Mutating a minibinder against a DUF35 domain-containing protein

We begin with a 77-residue minibinder that lays its helices and a strand against its target, a DUF35 domain-containing protein. Every structure and outcome here is computed, not measured.

The target sequence: MITEEVKFPRVFDCGIQFSEHKFPPKEYKTGKQDIILPFNWALGQTWTRFFDGLKEEKIFGTRCNKCNKLLVPARSFCPACYKDMEEEEWVEVAQVGTVDTWCLVNYSYYNQVKESPYIIAQIQLDNTDCSITHFIGGFDLSDPDTVSKKMEAVARVKAVWSKKKNADIYDIACFEPVE

The starting design: GPQEIVEQVKKSAKTKRDQALLIAWAVSDDPLAAMIVDDILDEYVDSDEIEDVEVYPEGDNTLALEHKGRLFELTIR

Structure prediction before any mutation:
């Protein structure tokens, strides 16, 4: 957790282009006026705290003190109550949960960073009111029928932590089935 | 390409929100994109209008999120 005024040493080069089309034609795709939001600053404090938690093998969420919803990853505001989230609303969440939705991706192209096959999933951590998106792993993914049977039998999954920490989402290497 | 991944996700996703988040990750190869889309949906889309959301690839590293004539474009670099 950041406890002092520290310059953010990490800059996510995530340029979010926000375009609003004031009078879109029926096939408006040719001209656009871009508004680039500097998300590095807006996301940096909240996301820095969340990612610093991952470096310590902790997953943080925010529990709104008005509606009691626990959202993960931690949020800067409560979308139901339209209030800012304060530091006392940050809580550590469980690292175990259930799989809401999963998809086995078995397509590869030669420039991709992640080689197929891999599973992407929505994972609802215990006692939270939303899901986190991450990989499912810990078993052989090469046969789609075997994967399907395995995933239908999986009741719960748990976080598996990378040994090398970079304070990013990959500090969780994946979630894997709990026996 | 990215369109094959989108079709695989559409077959698996139970809700439009799940679909949007999984597409964001799979196409961008970056879970940060899913986190950003999640924030956008929370901030700009009413919960009863999530079913009107569409997320699709737009170029190599750009996602489009479309809702009721509004277009958000996410470029991951």
């Amino acid at each position: 957790m950041i406890t002092e005024e520290v310059k953010f040493p990490r800059v996510f080069d995530c340029g979010i282009q926000f375009s609003e089309h004031k009078f879109p034609p029926k096939e408006y795709k040719t001209g656009k006026q871009d508004i680039i939001l500097p998300f590095n600053w807006a996301l940096g404090q909240t996301w820095t705290r969340f990612f610093d938690g991952l470096k310590e093998e902790k997953i943080f969420g925010t529990r709104c003190n008005k509606c009691n919803k626990l959202l993960v990853p931690a949020r800067s505001f409560c979308p139901a109550c339209y209030k800012d989230m304060e530091e006392e609303e940050w809580v550590e969440v469980a690292q175990v949960g259930t799989v809401d939705t999963w998809c086995l991706v078995n397509y590869s192209y030669y420039n991709q960073v992640k080689e197929s096959p891999y599973i992407i999933a929505q994972i609802q951590l215990d006692n939270t009111d939303c899901s986190i998106t991450h990989f499912i792993g810990g078993f052989d993914l090469s046969d789609p029928d075997t994967v399907s049977k395995k995933m239908e039998a999986v009741a719960r999954v748990k976080a598996v932590w990378s040994k090398k920490k970079n304070a990013d989402i990959y500090d969780i290497a994946c979630f894997e089935p709990v026996e | 390409g990215p369109q094959e991944i989108v079709e695989q996700v559409k077959k698996s996703a139970k809700t439009k929100r799940d679909q949007a988040l999984l597409i964001a990750w799979a196409v961008s190869d970056d879970p940060l994109a899913a986190m950003i889309v999640d924030d956008i949906l929370d901030e700009y889309v009413d919960s009863d209008e999530i079913e009107d959301v569409e997320v699709y690839p737009e170029g190599d590293n750009t996602l489009a999120l479309e809702h009721k004539g509004r277009l958000f474009e996410l470029t991951i670099r």

The binder's first helix lies along target Val105 and Tyr107. Its second sets Leu22 and Trp25 against the surface around target Ile120. Its third brings Leu32, Met35 and Ile36 to target Trp47, while binder Asp38, Asp39 and Asp42 pair with target Arg75. The binder's third strand runs past target Ile16, Phe18 and His21. This design is our baseline until a variant outranks it.

1. Applied to the baseline, Q8N is predicted to disfavor binding. Gln8, in the binder's first helix, hydrogen-bonds to target Asn106. Asparagine keeps the amide but is a carbon shorter, so it may fall short, although the variant cannot be placed reliably enough to tell. We keep glutamine.

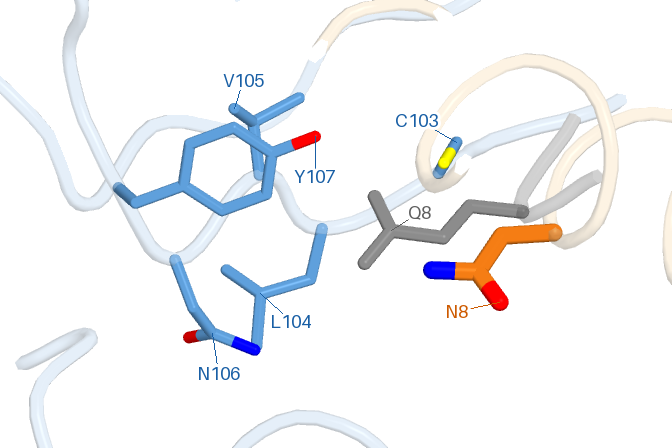
Q8N beside target Cys103 through Tyr107, with the old side chain gray, the new one orange and the target's residues blue. Each close-up shows one of several predicted models, with close polar atoms joined by dashes; the text goes by what most predictions agree on, which may be fewer bonds.

2. Think of Q8N/L21H as a predicted downgrade to binding. The added mutation puts a polar ring in the second helix, where binder Leu21 rests against target Gln122. The pose is uncertain, and since Q8N already loses ground alone, we cannot blame the histidine. Neither mutation stays.

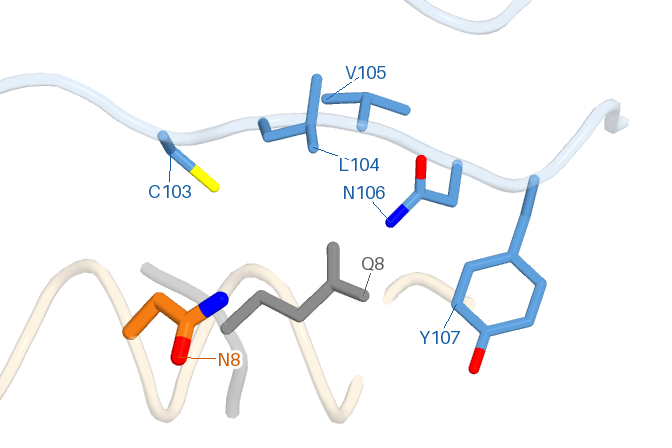
Q8N in the Q8N/L21H variant, near target Val105, Asn106 and Tyr107.

3. If E66M/E73D is introduced, binding is expected to weaken. Binder Glu66, in the second strand, has no lasting partner on the target, while Glu73, in the third, forms a salt bridge with target Lys32. The shorter aspartate may reach that lysine poorly, but we have no dependable structure and cannot separate the mutations. Both glutamates remain.

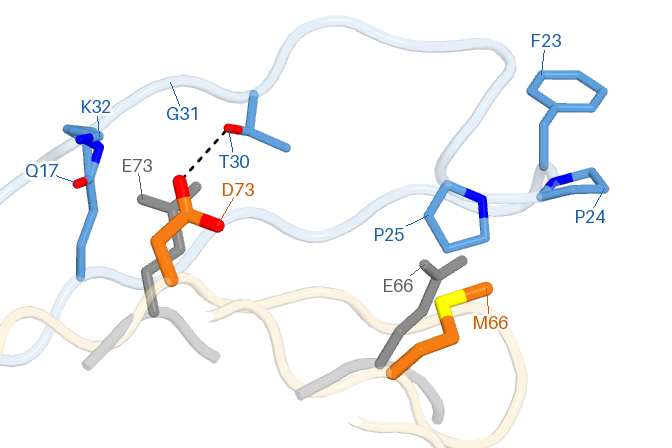
E73D and E66M, with target residues including Gln17, Phe23 and Lys32.

4. V9E/L71S disfavors binding in the prediction. Binder Val9, in the first helix, grazes target Cys103 and Ile120, and binder Leu71, in the third strand, leans on target His21. A charge near nonpolar surface could be costly, as could shrinking leucine to serine. No trustworthy pose settles the matter, and the baseline stands.

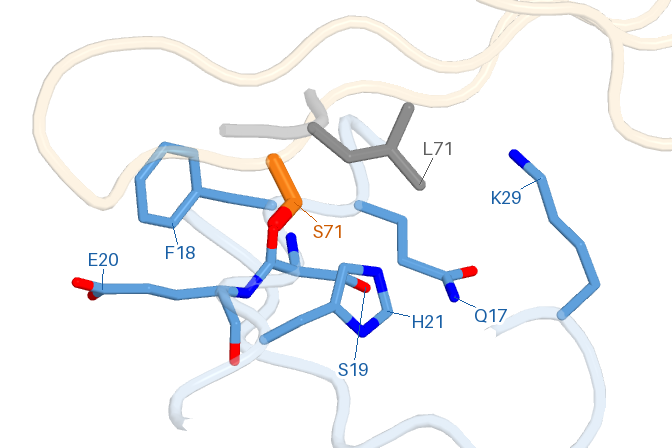
L71S laid onto the earlier design's pose, near target Gln17 through His21 and Lys29.

5. Think of D42V as roughly neutral for predicted binding. In the binder's third helix, valine gives up the salt bridge to target Arg75 but still touches target Pro79. The binder shifts, gaining a hydrogen bond to target Tyr118 and losing some first-helix packing. This bridge seems dispensable, perhaps because binder Asp38 and Asp39 also serve the arginine. With no clear gain, Asp42 stays.

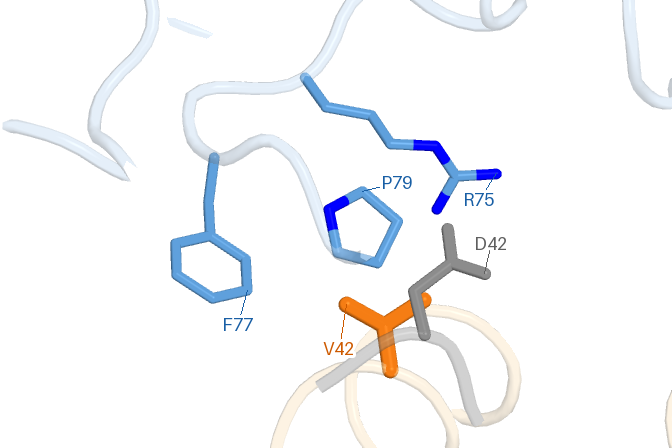
D42V with target Arg75, Phe77 and Pro79.

6. If we introduce D29V/D39Y, modelled binding weakens. Binder Asp29, in a loop, hydrogen-bonds to the backbone of target Val113, which a valine side chain cannot do. Nor can tyrosine replace the charge that binder Asp39 offers target Arg75. Either loss could matter, and the new arrangement is unresolved. We retain both aspartates.

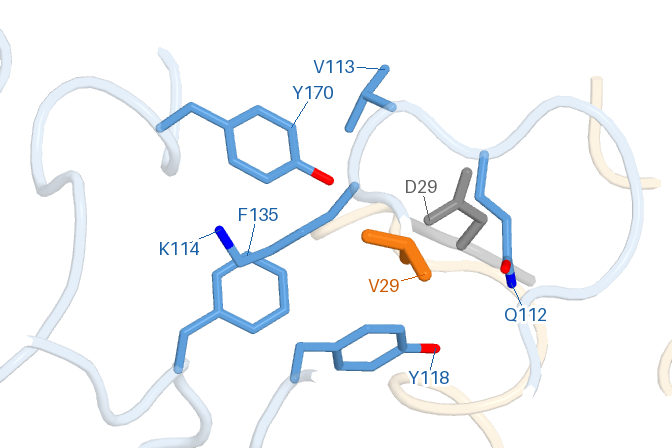
D29V among target residues including Gln112, Val113 and Tyr118.

7. Applied to the baseline, G1M/M35G is computed to disfavor binding. The backbone of binder Gly1 hydrogen-bonds to target Tyr107, while binder Met35 nestles against target Trp47, Phe51 and Pro73. Glycine would vacate that hydrophobic pocket and could loosen the third helix. Still, the pose is doubtful and G1M may contribute. We take neither.

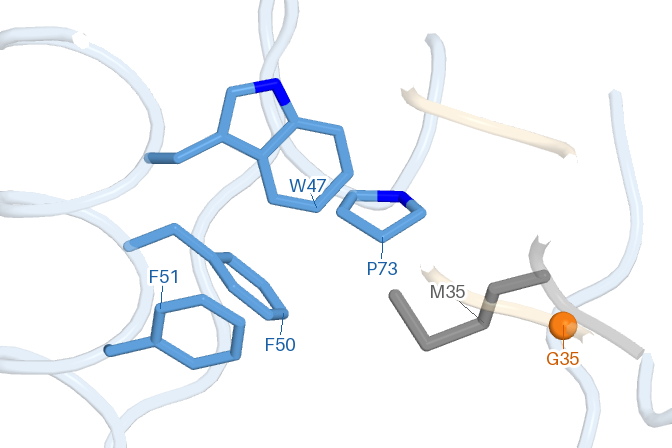
M35G with target Trp47, Phe50, Phe51 and Pro73.

8. Think of L21K as a predicted upgrade to binding. Lysine preserves leucine's packing against target Gln122 and adds a hydrogen bond to the backbone of target Ser131. A long carbon chain with a polar tip plausibly suits both jobs. Elsewhere, first-helix contacts rearrange and binder Asp29 gains a hydrogen bond to target Tyr118. L21K joins the baseline.

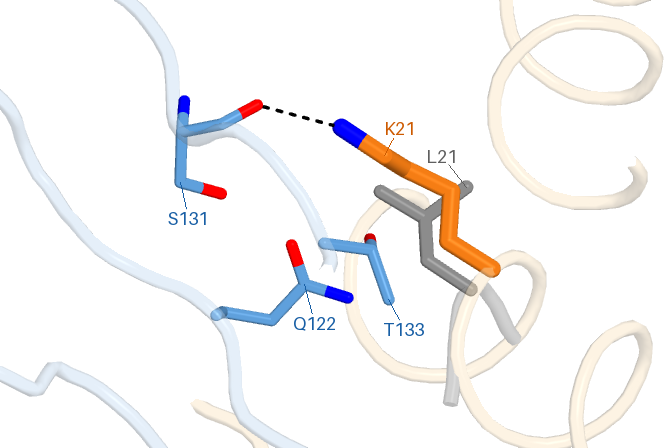
L21K with target Gln122, Ser131 and Thr133.

9. If M35L is introduced, binding is predicted to weaken. Binder Met35 now touches target Phe50 as well as Trp47, Phe51 and Pro73. Leucine is also hydrophobic, but shorter and branched, and the variant finds no convincing pose. We can infer that this pocket cares about shape as well as greasiness. Methionine stays.

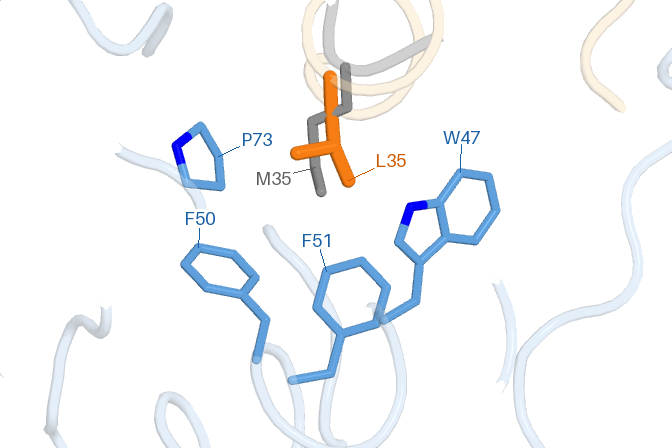
M35L beside target Trp47, Phe50, Phe51 and Pro73.

10. Applied to the baseline, M35F/L74I strongly disfavors predicted binding. A rigid ring may crowd the aromatic pocket that flexible methionine fits. Binder Leu74, in the third strand, only brushes target Gly15 and Ile16, but its mutation is not tested alone, and the new contacts are uncertain. We leave both behind.

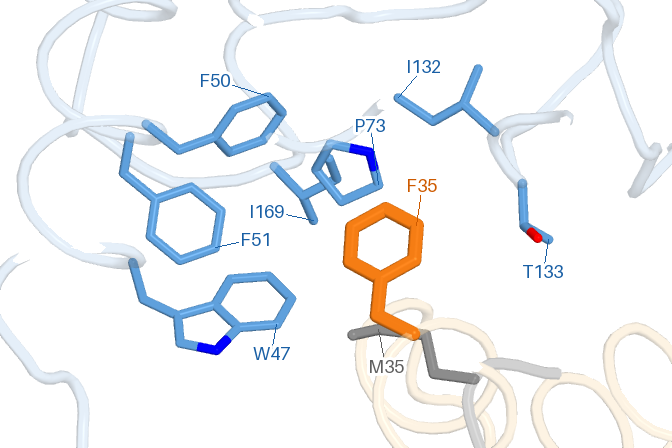
M35F among target residues including Trp47, Phe50, Phe51 and Ile169.

11. Think of S47D/L74F as about neutral for modelled binding. Binder position 47, in a loop, trades a faint touch on target Tyr82 for one on target Ala80. At binder position 74, phenylalanine loses leucine's light contacts and finds no steady replacement. Little seems to be at stake in either exchange, and the baseline is unchanged.

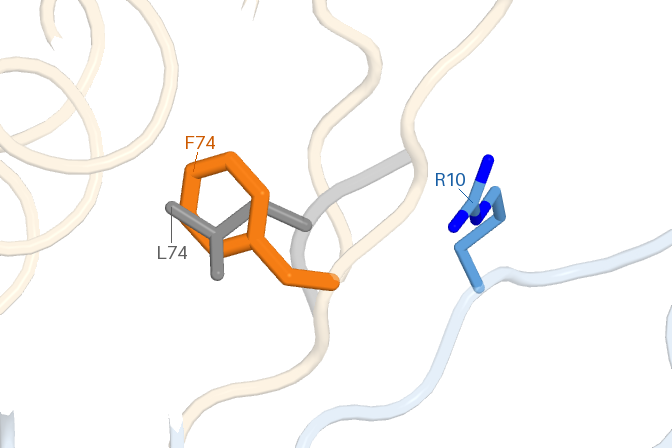
L74F near target Arg10, with the old binder laid onto the new pose.

12. If S28T/S47F is introduced, predicted binding improves greatly. Where serine only skims target Tyr82, binder Phe47 lies against target Lys69, Pro79 and Ala80, whose carbon-rich surfaces suit an aromatic ring. Binder position 28, in the second helix, has no steady contact before or after. The pose shifts, and binder Leu32 leaves target Trp47 and Phe51. The ring's packing is a plausible explanation, but the gain belongs to the pair, and we carry both forward.

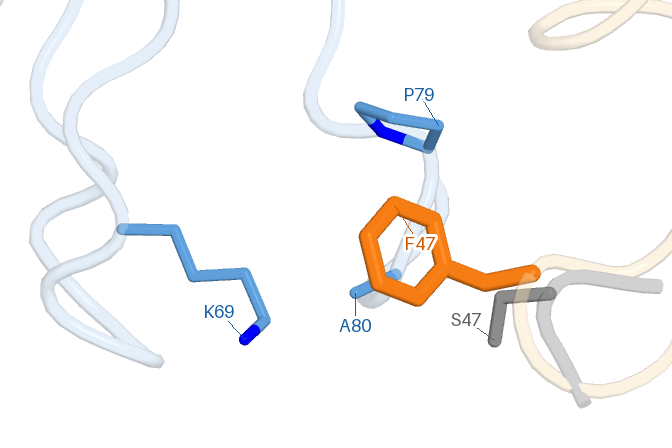
S47F with target Lys69, Pro79 and Ala80.

13. Applied to this baseline, I76K is predicted to favor binding. In the binder's third strand, isoleucine rests on target Phe12, whereas lysine has no steady partner, so the local contacts do not explain the gain. The effect may be indirect: the pose moves, binder Leu32 regains target Phe51, and binder Leu71 meets target Lys32. We adopt I76K.

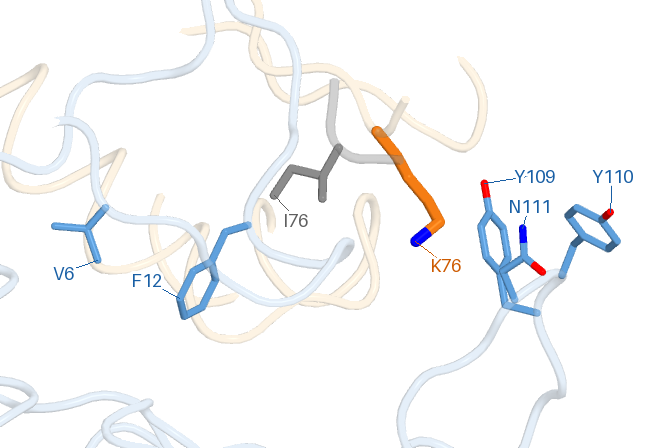
I76K with target residues including Val6, Phe12 and Tyr109.

14. Think of I36L/H67W as an upgrade to computed binding. Binder Leu36 touches target Ile16 and Trp47 just as isoleucine does, and binder position 67, in the second strand, has no lasting contact either way. Elsewhere, binder Thr28 and Asp30 reach target Ile16, and binder Gly69 pairs its backbone with that of target Phe23, while contacts to target Tyr82 and Lys32 are lost. The fit may have adjusted, though we cannot say through which mutation. Both enter the baseline.

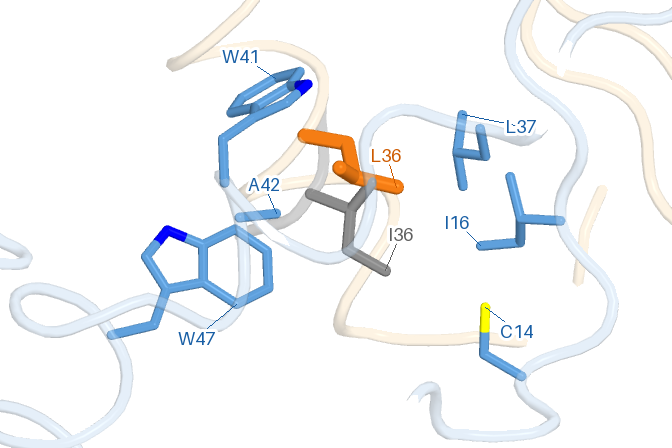
I36L among target residues including Ile16, Trp41 and Trp47.

15. If we introduce D29G/L71R, binding is expected to weaken. Binder Asp29 now sits against target Tyr109 and Gln112 and hydrogen-bonds to target Tyr118, whereas glycine makes only glancing contacts. Binder Arg71 keeps leucine's backbone bond and packing with target His21 but loses target Phe23, and binder Arg70 comes close to the like-charged target Lys22. These costs apparently outweigh new packing on target Val113 and Ile169. Neither mutation is kept.

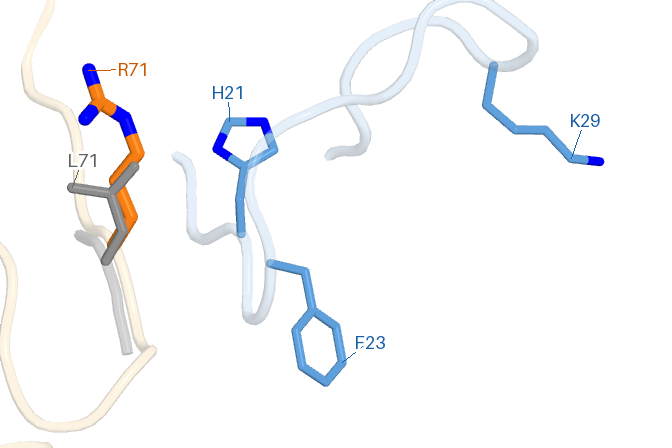
L71R with target His21, Phe23 and Lys29.

The best design overall comes from round 14. It carries L21K/S28T/I36L/S47F/H67W/I76K and ranks far above the start in predicted binding, with a confidently modelled interface.

Its sequence: GPQEIVEQVKKSAKTKRDQAKLIAWAVTDDPLAAMLVDDILDEYVDFDEIEDVEVYPEGDNTLALEWKGRLFELTKR

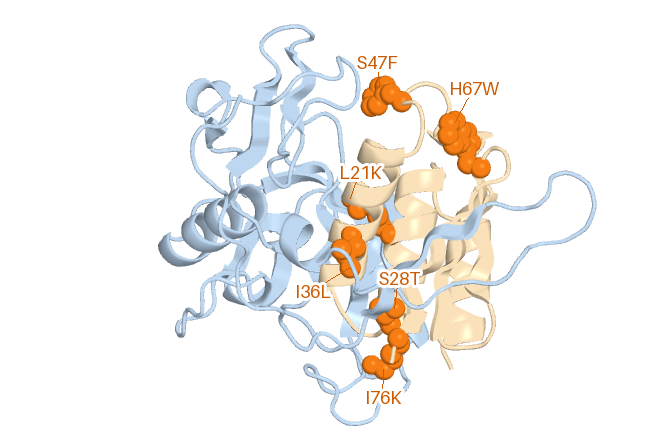
The whole final complex, with the target pale blue, the binder pale orange and the side chains that differ from the start as orange spheres.

So what does this target want? The predictions favor a closely fitted hydrophobic center: binder Leu22 and Trp25 against target Ile120, binder Leu32 and Leu36 on target Trp47, and a flexible methionine at binder position 35 in the aromatic pocket. Beside it, the binder's third strand and flanking loops make backbone hydrogen bonds along target Gly15 through Phe23.

Around that center, they favor a long hydrogen-bond donor at binder position 21, reaching target Ser131, and acidic side chains facing target Arg75, although binder Asp42 appears replaceable. They also favor an aromatic ring at binder position 47, tested together with Thr28, and lysine at 76, which lies against target Tyr109 in the final model.

The predictions argue against leucine at binder position 35 and against shortening binder Gln8. Less certainly, because the mutations come in pairs, they discourage glycine or phenylalanine at 35 and giving up the polar contacts of binder Asp29 or the packing of binder Leu71.